# Side-chain requirements of a minibinder against ferredoxin

The target was a ferredoxin from Pseudomonadota.

Target sequence: MITINVTTRDGDRQQIDGQEGSALMEMLRDAGLGVDGTCGGMCSCGSCHVYIASETTLPKPSEDEADMLEGMGSIVEVRPSSRLSCQIILKPELDGLEVEIAPQF

Starting binder sequence: SRFRRLIRRILRRPRMRNFIYRNVRLLRRRYGDHPSVRQIYRASQRIIREIDQYAPDEDPDLIRAAKRMAFIIVAHLLQQ

This is the structural model for those sequences.
């Protein structure tokens, strides 16, 4: 079981548990934390934007994710820690990951 | 940036520009200044489906990028 530490848009901290192999976006959405899966994880709408708040060895974003994040910078704050949570697959190495949910569009 | 460069390339093409702007104007007229994410997404899907007919001579890489980024392009133009 993998535990994720989440800071909500209201600034509240909570923990959610996830299964290895699940996308982070699905765990955030199912926990009711305001993450929308409108595009079904296709990396096409940016609604699953988060900031990674912990030191980690996540794979670099794919070219498609990087392009989406760069374009989103014209609309919302995009940080070096920005990721699309639909692109993050839970692995045991991510236990204790700290995630901040980004503002809505 | 690559995104701003993409927008400029598209807007220099009158047929694509007029098509995209028409979709943004219709979206704003129907839903106001703050369409939901789902409404923006639906407009972007319409652009993806139809943009080829407004781009018969254009670089295929430009069209592919416009389709991939359609949601963000619509969202960006709504802020204008």
């Amino acid at each position: 079981m993998i535990t994720i530490n989440v800071t909500t848009r209201d600034g509240d901290r909570q923990q959610i548990d996830g299964q290895e192999g699940s996308a982070l976006m699905e765990m955030l959405r199912d926990a009711g934390l305001g993450v929308d899966g409108t595009c079904g994880g296709m990396c096409s709408c940016g609604s699953c934007h988060v900031y990674i708040a912990s030191e980690t060895t996540l794979p670099k974003p794919s070219e498609d994710e990087a392009d989406m994040l760069e374009g989103m910078g014209s609309i919302v704050e995009v940080r070096p820690s920005s990721r699309l949570s639909c692109q993050i697959i839970l692995k045991p190495e991510l236990d204790g990951l700290e995630v901040e949910i980004a503002p809505q569009f | 940036s690559r995104f701003r460069r993409l927008i400029r390339r598209i807007l220099r093409r009158p047929r694509m520009r007029n098509f995209i702007y028409r979709n943004v104007r219709l979206l704003r007229r129907r839903y106001g200044d703050h369409p939901s994410v789902r409404q923006i997404y639906r407009a972007s899907q319409r652009i993806i489906r139809e943009i080829d007919q407004y781009a018969p001579d254009e670089d295929p890489d430009l069209i592919r990028a416009a389709k991939r980024m359609a949601f963000i392009i619509v969202a960006h133009l709504l802020q204008q």

All structures and binding outcomes described here were computed, and none was measured experimentally.

## Contacts with the target's helix and loops

According to the prediction, the first design's edits, Arg2Lys and His76Tyr, made the binder better at holding the target. In helix 1, Lys2 kept arginine's salt bridge to target Asp67 and the backbone hydrogen bond to target Glu70. In helix 4, Tyr76 exchanged histidine's hydrogen bond to target Ser74 for packing against target Ser74 and Ile75. The larger ring may have buried more surface, although neither edit was tested alone. This design became the reference, the best so far and the basis for subsequent edits.

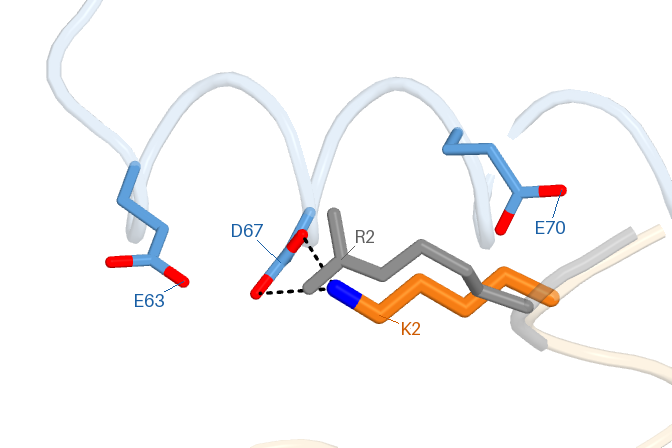
Arg2Lys, with the old side chain in gray, the new one in orange, and target Glu63, Asp67 and Glu70 in blue. Dashes in these pictures mark polar contacts in a single prediction; the text counts only contacts that most of the models share.

Predicted binding improved with Val37Glu and Leu78Arg. In helix 3, Val37 had only grazed the target, whereas Glu37 lay against target Ser47, Gln104 and Phe105 and hydrogen-bonded to the Phe105 backbone, despite the like charge of target Asp36 nearby. Arg78 in helix 4 made marginal contact where leucine had made no stable one, so Glu37 seemed the likelier contributor. Both edits entered the reference.

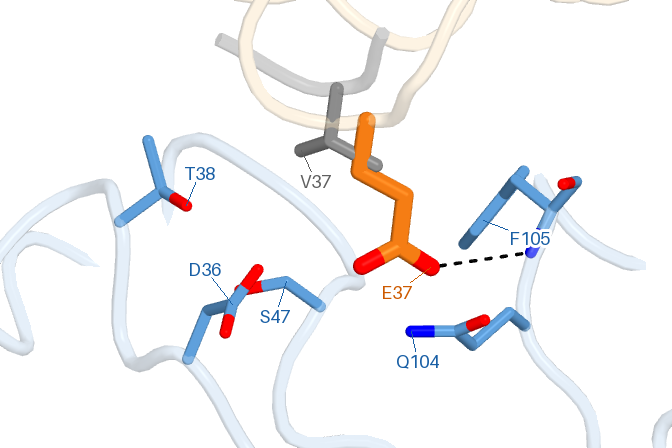
Val37Glu with target Asp36, Thr38, Ser47, Gln104 and Phe105.

Introducing Met69Phe into helix 4 greatly decreased the computed affinity. Methionine had rested against target Met68, and the ring touched target Asp67 as well, but binder Lys2 lost its packing on that aspartate and binder Glu37 its packing on target Ser47. A rigid ring probably fitted this space less well than a flexible chain, and the reference kept methionine.

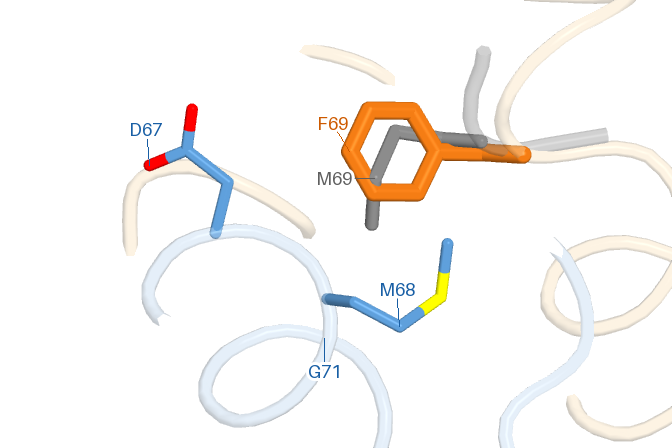
Met69Phe with target Asp67, Met68 and Gly71.

In silico, the affinity of the Lys2Tyr and Gln79Ile design declined relative to the reference. Tyr2 still leaned on target Asp67 but lacked lysine's salt bridges to target Glu63 and Asp67 and the backbone hydrogen bond to target Glu70. In helix 4, Ile79 gave up glutamine's faint contacts. Removing a positive charge from an acidic patch was a plausible cause.

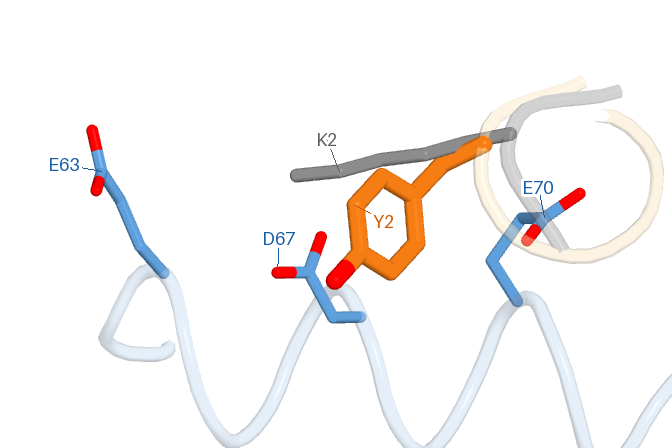
Lys2Tyr beside target Glu63, Asp67 and Glu70.

Tyr41Phe was predicted to make the binder no better or worse at holding the target. Either ring at this helix 3 position lay against target loop residues Thr38 and Cys39, suggesting that the hydroxyl added little. The reference retained tyrosine.

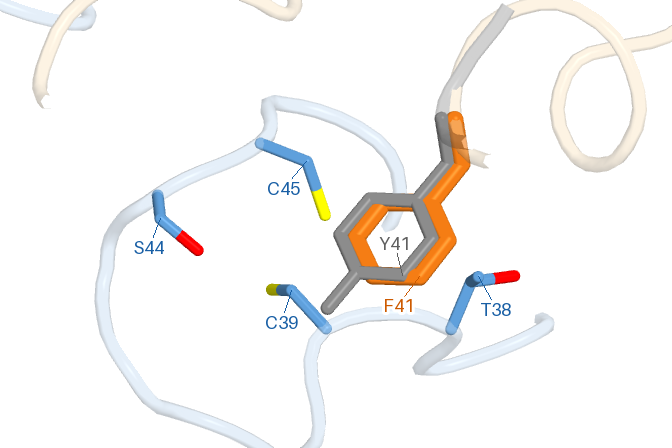
Tyr41Phe with target Thr38, Cys39, Ser44 and Cys45.

## The binder's amino terminus and helices 3 and 4

With Ser1His and Lys2Asn, modelled binding worsened. His1 only brushed target Glu70, to which serine had hydrogen-bonded. Asn2 preserved the backbone hydrogen bond but lost the salt bridges to target Glu63 and Asp67. Both edits thus removed polar contacts with acidic side chains, and their costs could not be separated.

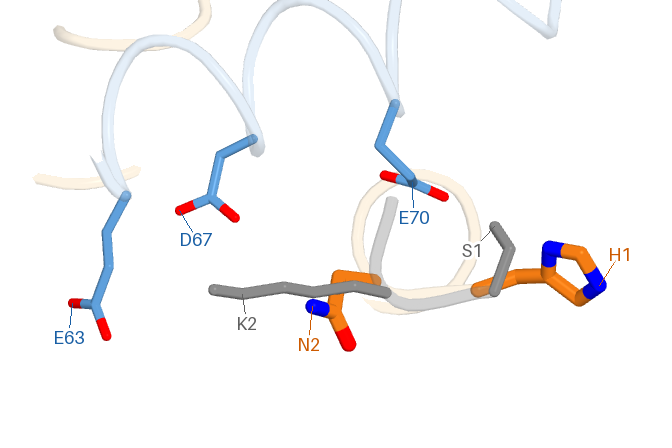
Ser1His and Lys2Asn beside target Glu63, Asp67 and Glu70.

Introducing Glu37Met and Arg68Val sharply decreased the expected affinity, and the binder could not be placed reliably on the target. In the reference, Arg68 of helix 4 had formed salt bridges with target Asp64 and Asp67, while Glu37 had hydrogen-bonded to the backbone of target Phe105. Nonpolar replacements would presumably forfeit both anchors.

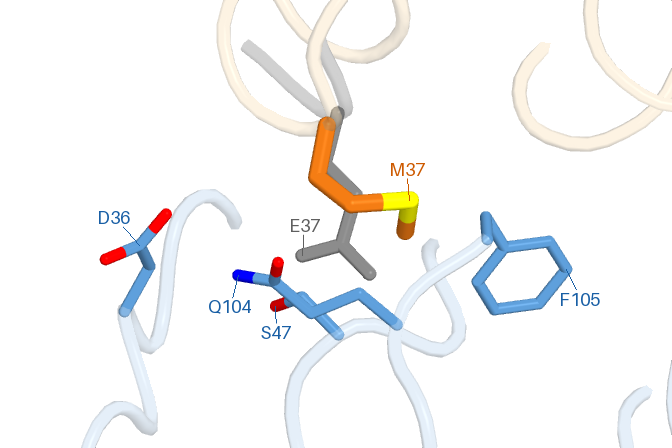
Glu37Met, superimposed on the reference pose, with target Asp36, Ser47, Gln104 and Phe105.

The computed affinity of the Phe3Met and Arg78Met design fell far below that of the reference. In helix 1, Phe3 had covered target Gly71 and Ser74, whereas Met3 lay over target Asp67, Glu70 and Gly71. Binder positions 1 and 3 lost their hydrogen bonds to target Glu70, and binder Tyr76 no longer rested on target Ser74. Met78 surrendered only glancing contacts. Glycine leaves a flat patch on a helix that suits a ring, so the loss of Phe3 was the more probable cause, though it was not isolated.

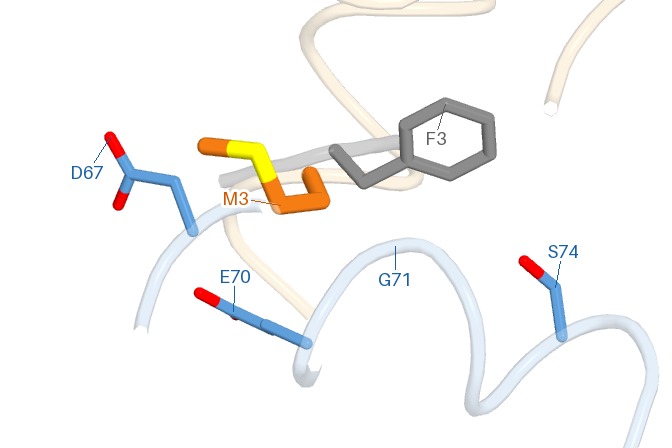
Phe3Met with target Asp67, Glu70, Gly71 and Ser74.

According to the prediction, Phe3Tyr with Arg68Met made the binder much worse at holding the target. No trustworthy bound arrangement emerged from which to read new contacts. Methionine could not reproduce arginine's salt bridges to target Asp64 and Asp67, which again implicated the charge at binder position 68, although the hydroxyl of binder Tyr3 might also have interfered.

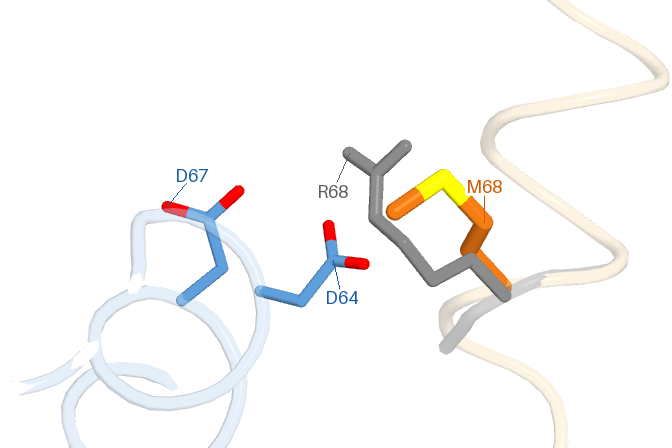
Arg68Met, superimposed on the reference pose, with target Asp64 and Asp67.

Binding with Arg4Gln and Ala75Leu worsened in the model. Gln4 in helix 1 gained a hydrogen bond to target Ser74, and Leu75 in helix 4 settled against target Ile75 and Phe105, all previously slight contacts. However, binder Ile72 lost its packing on target Phe105, as did binder Glu37 on target Gln104. The bulkier leucine may have made its contacts at its neighbours' expense.

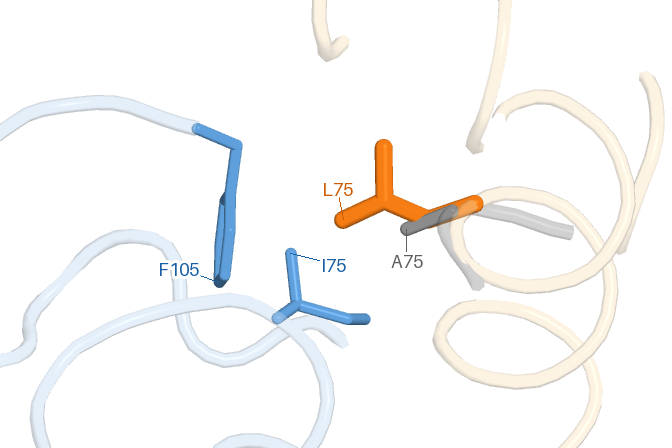
Ala75Leu beside target Ile75 and Phe105.

Introducing Arg4Glu and Met69His caused a large decrease in predicted affinity. Glu4, like arginine, only skimmed target Ser74, but brought negative charge toward an acidic target. His69 lost methionine's contact with target Met68, and binder Lys2 and Ile72 also lost some packing. Either edit could have contributed, though the result agreed with a preference for methionine at binder position 69.

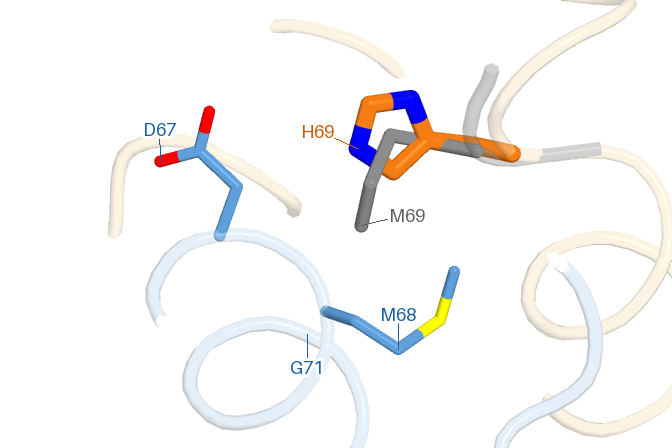
Met69His with target Asp67, Met68 and Gly71.

In silico, the Ser1Lys and Gln79Trp design had lower affinity than the reference. Lys1 held target Glu70 through a backbone hydrogen bond in place of serine's bond, and Trp79 packed against target Ile75, which glutamine had scarcely reached. These contacts did not clearly explain the decline.

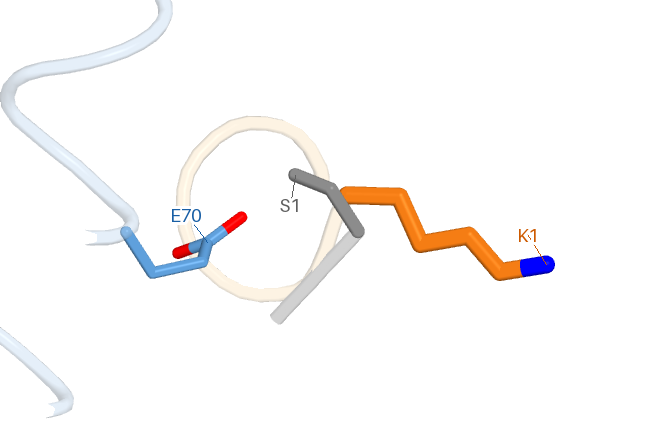
Ser1Lys beside target Glu70.

Glu37Thr with Met69Phe was predicted to leave the binder far worse at holding the target. The short Thr37 no longer reached target Gln104 or Phe105. Phe69 again extended onto target Asp67, while binder Lys2 lost its packing there. Because Met69Phe alone had already incurred a large penalty, the share due to threonine remained unknown.

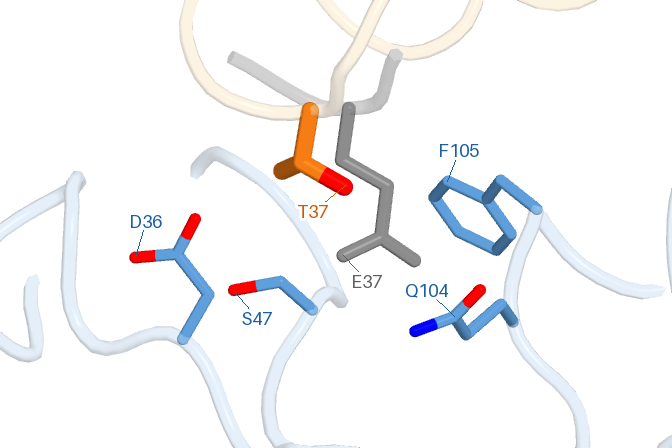
Glu37Thr with target Asp36, Ser47, Gln104 and Phe105.

## The surface around target Met68 and Phe105

Predicted binding improved with the single edit Ile72Leu in helix 4. Leucine kept isoleucine's contacts with target Met68, Gly71, Met72 and Phe105 and added target Ile75, against which binder Ala75 now also packed. Binder Lys2 lost its packing on target Asp67, so that contact was evidently dispensable. Moving the side-chain branch farther from the backbone probably gave a closer fit to this hydrophobic surface. The design became the new reference.

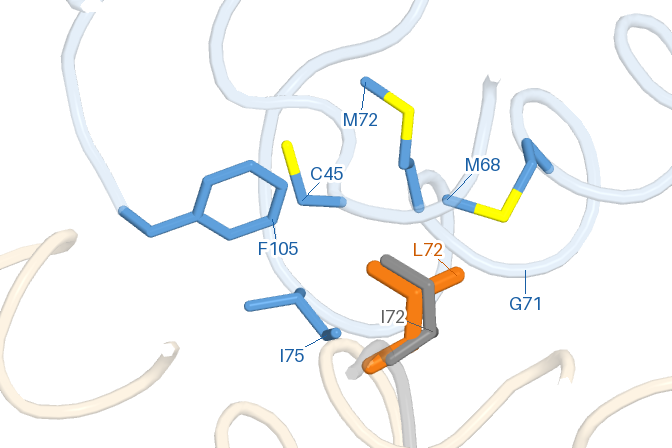
Ile72Leu among target Cys45, Met68, Gly71, Met72, Ile75 and Phe105.

Introducing Tyr41Phe into this reference left its computed affinity essentially unchanged. The ring stayed against target Thr38 and Cys39, although binder Arg68 lost a hydrogen bond to the backbone of target Cys43. The hydroxyl again appeared optional, and the edit was not carried forward.

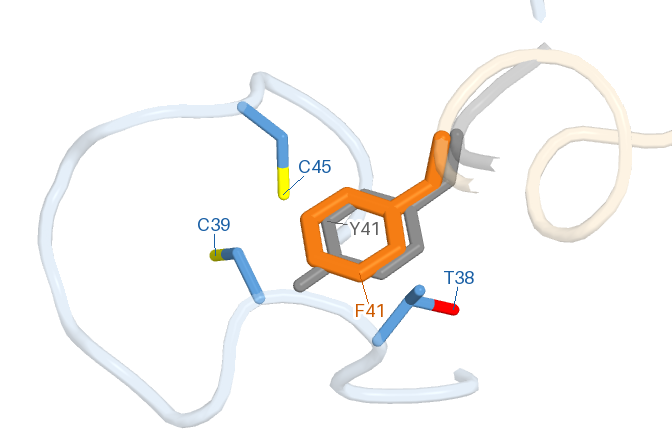
Tyr41Phe with target Thr38, Cys39 and Cys45.

The modelled affinity of the Glu37Arg and Phe71Tyr design declined relative to the reference. Arg37 gained a salt bridge to target Asp36 and a hydrogen bond to target Gln104, but lost the contact with target Ser47 and the bond to the target Phe105 backbone. In helix 4, Tyr71 kept phenylalanine's packing on target Cys45 and Phe105. Glutamate's contacts may have been worth more than the new charge pair, or the hydroxyl may have been ill suited to a nonpolar site.

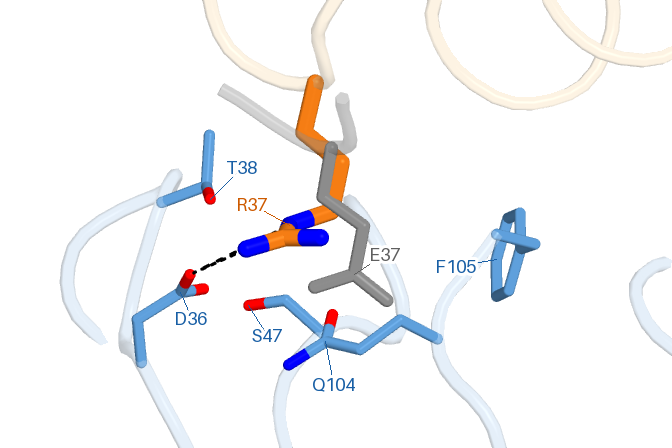
Glu37Arg with target Asp36, Thr38, Ser47, Gln104 and Phe105.

According to the prediction, Arg68Lys left the binder about as good at holding the target as before. In this reference, arginine hydrogen-bonded to the backbones of target Cys43 and Asp64 and lay against target Asp64 and Met68. Lysine instead formed salt bridges with target Asp64 and Asp67. Set beside the valine and methionine designs, this suggested that positive charge mattered more than the exact contacts. Arginine was retained.

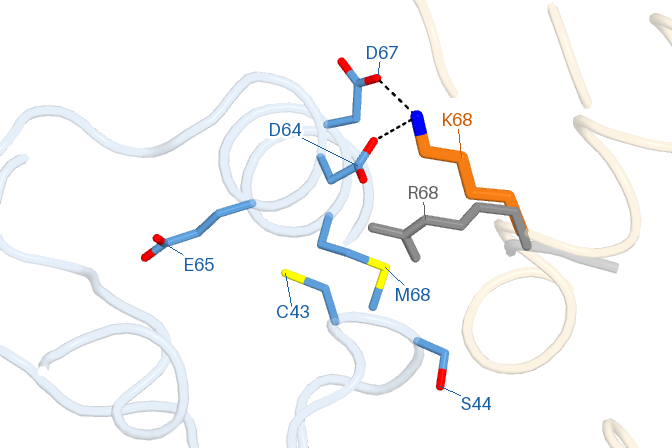
Arg68Lys among target Cys43, Ser44, Asp64, Glu65, Asp67 and Met68.

With Glu37Leu alone, computed binding worsened. Leucine touched target Asp36 and Phe105 but gave up the packing on target Ser47 and Gln104 and the hydrogen bond to the target Phe105 backbone. This isolated the value of glutamate over a nonpolar residue of similar size, probably because these loops favored a hydrogen-bonding partner.

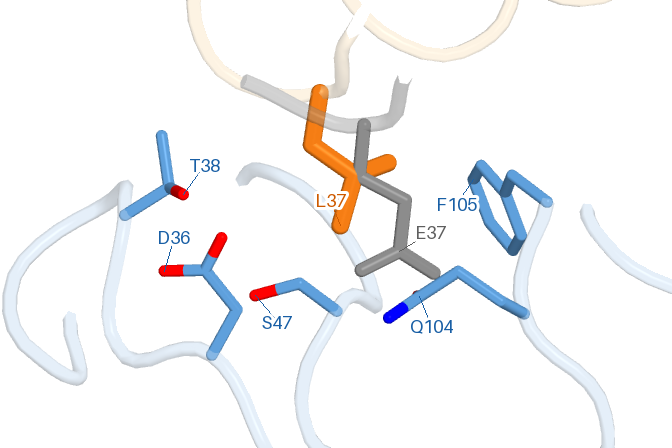
Glu37Leu with target Asp36, Thr38, Ser47, Gln104 and Phe105.

Introducing Phe71Arg greatly decreased the predicted affinity and left the binder's placement uncertain. Phenylalanine had rested on target Cys45 and Phe105, and arginine would presumably have forced a charge into that largely nonpolar site. The reference was unchanged.

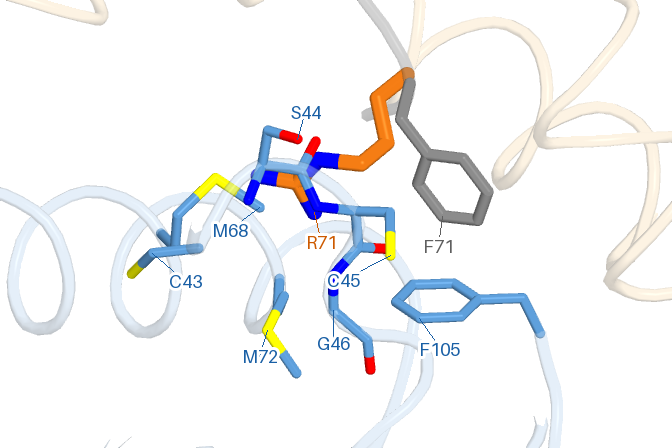
Phe71Arg, superimposed on the reference pose, with target Cys43, Ser44, Cys45, Gly46, Met68, Met72 and Phe105.

## The interface as a whole

The best design of the series carried Arg2Lys, Val37Glu, Ile72Leu, His76Tyr and Leu78Arg. It was predicted to bind far better than the starting design, and its interface was modelled with confidence.

Final binder sequence: SKFRRLIRRILRRPRMRNFIYRNVRLLRRRYGDHPSERQIYRASQRIIREIDQYAPDEDPDLIRAAKRMAFLIVAYLRQQ

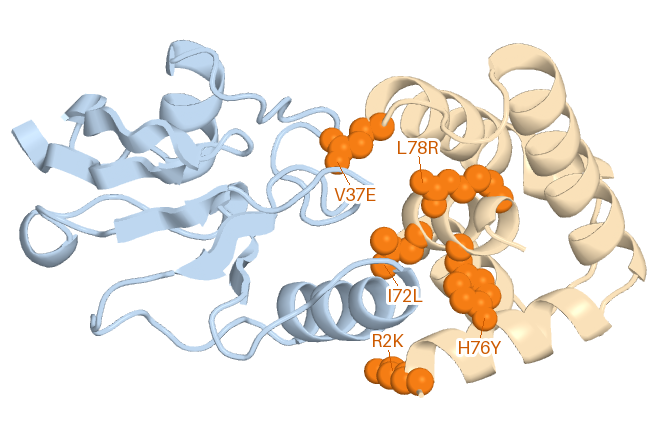
The final complex, with the target in pale blue, the binder in pale orange, and side chains that differ from the start as orange spheres.

The predictions favored a closely fitted hydrophobic face on binder helix 4. Leu72 spanned the target surface from Met68 to Ile75 and Phe105, flanked by Met69 on target Met68, Phe71 on target Cys45 and Phe105, and Tyr76 and a small Ala75 on target Ile75. Binder Phe3 extended this face over target Gly71 and Ser74. Beside it, the target's acidic Asp64 and Asp67 were best met by positive side chains at binder positions 2 and 68, with lysine or arginine serving equally at 68, while binder Ser1 hydrogen-bonded to target Glu70. Against the target loops, the preferred binder residues were glutamate at 37 and either tyrosine or phenylalanine at 41.

The clearest predicted liabilities in the binder were phenylalanine at 69, arginine at 71 and leucine at 37, each tested alone. Paired edits argued, less conclusively, against neutral residues at 2 or 68, replacement of Phe3, and added bulk at 75. Several lower-ranked designs gained contacts, so a new contact was best judged together with those lost around it.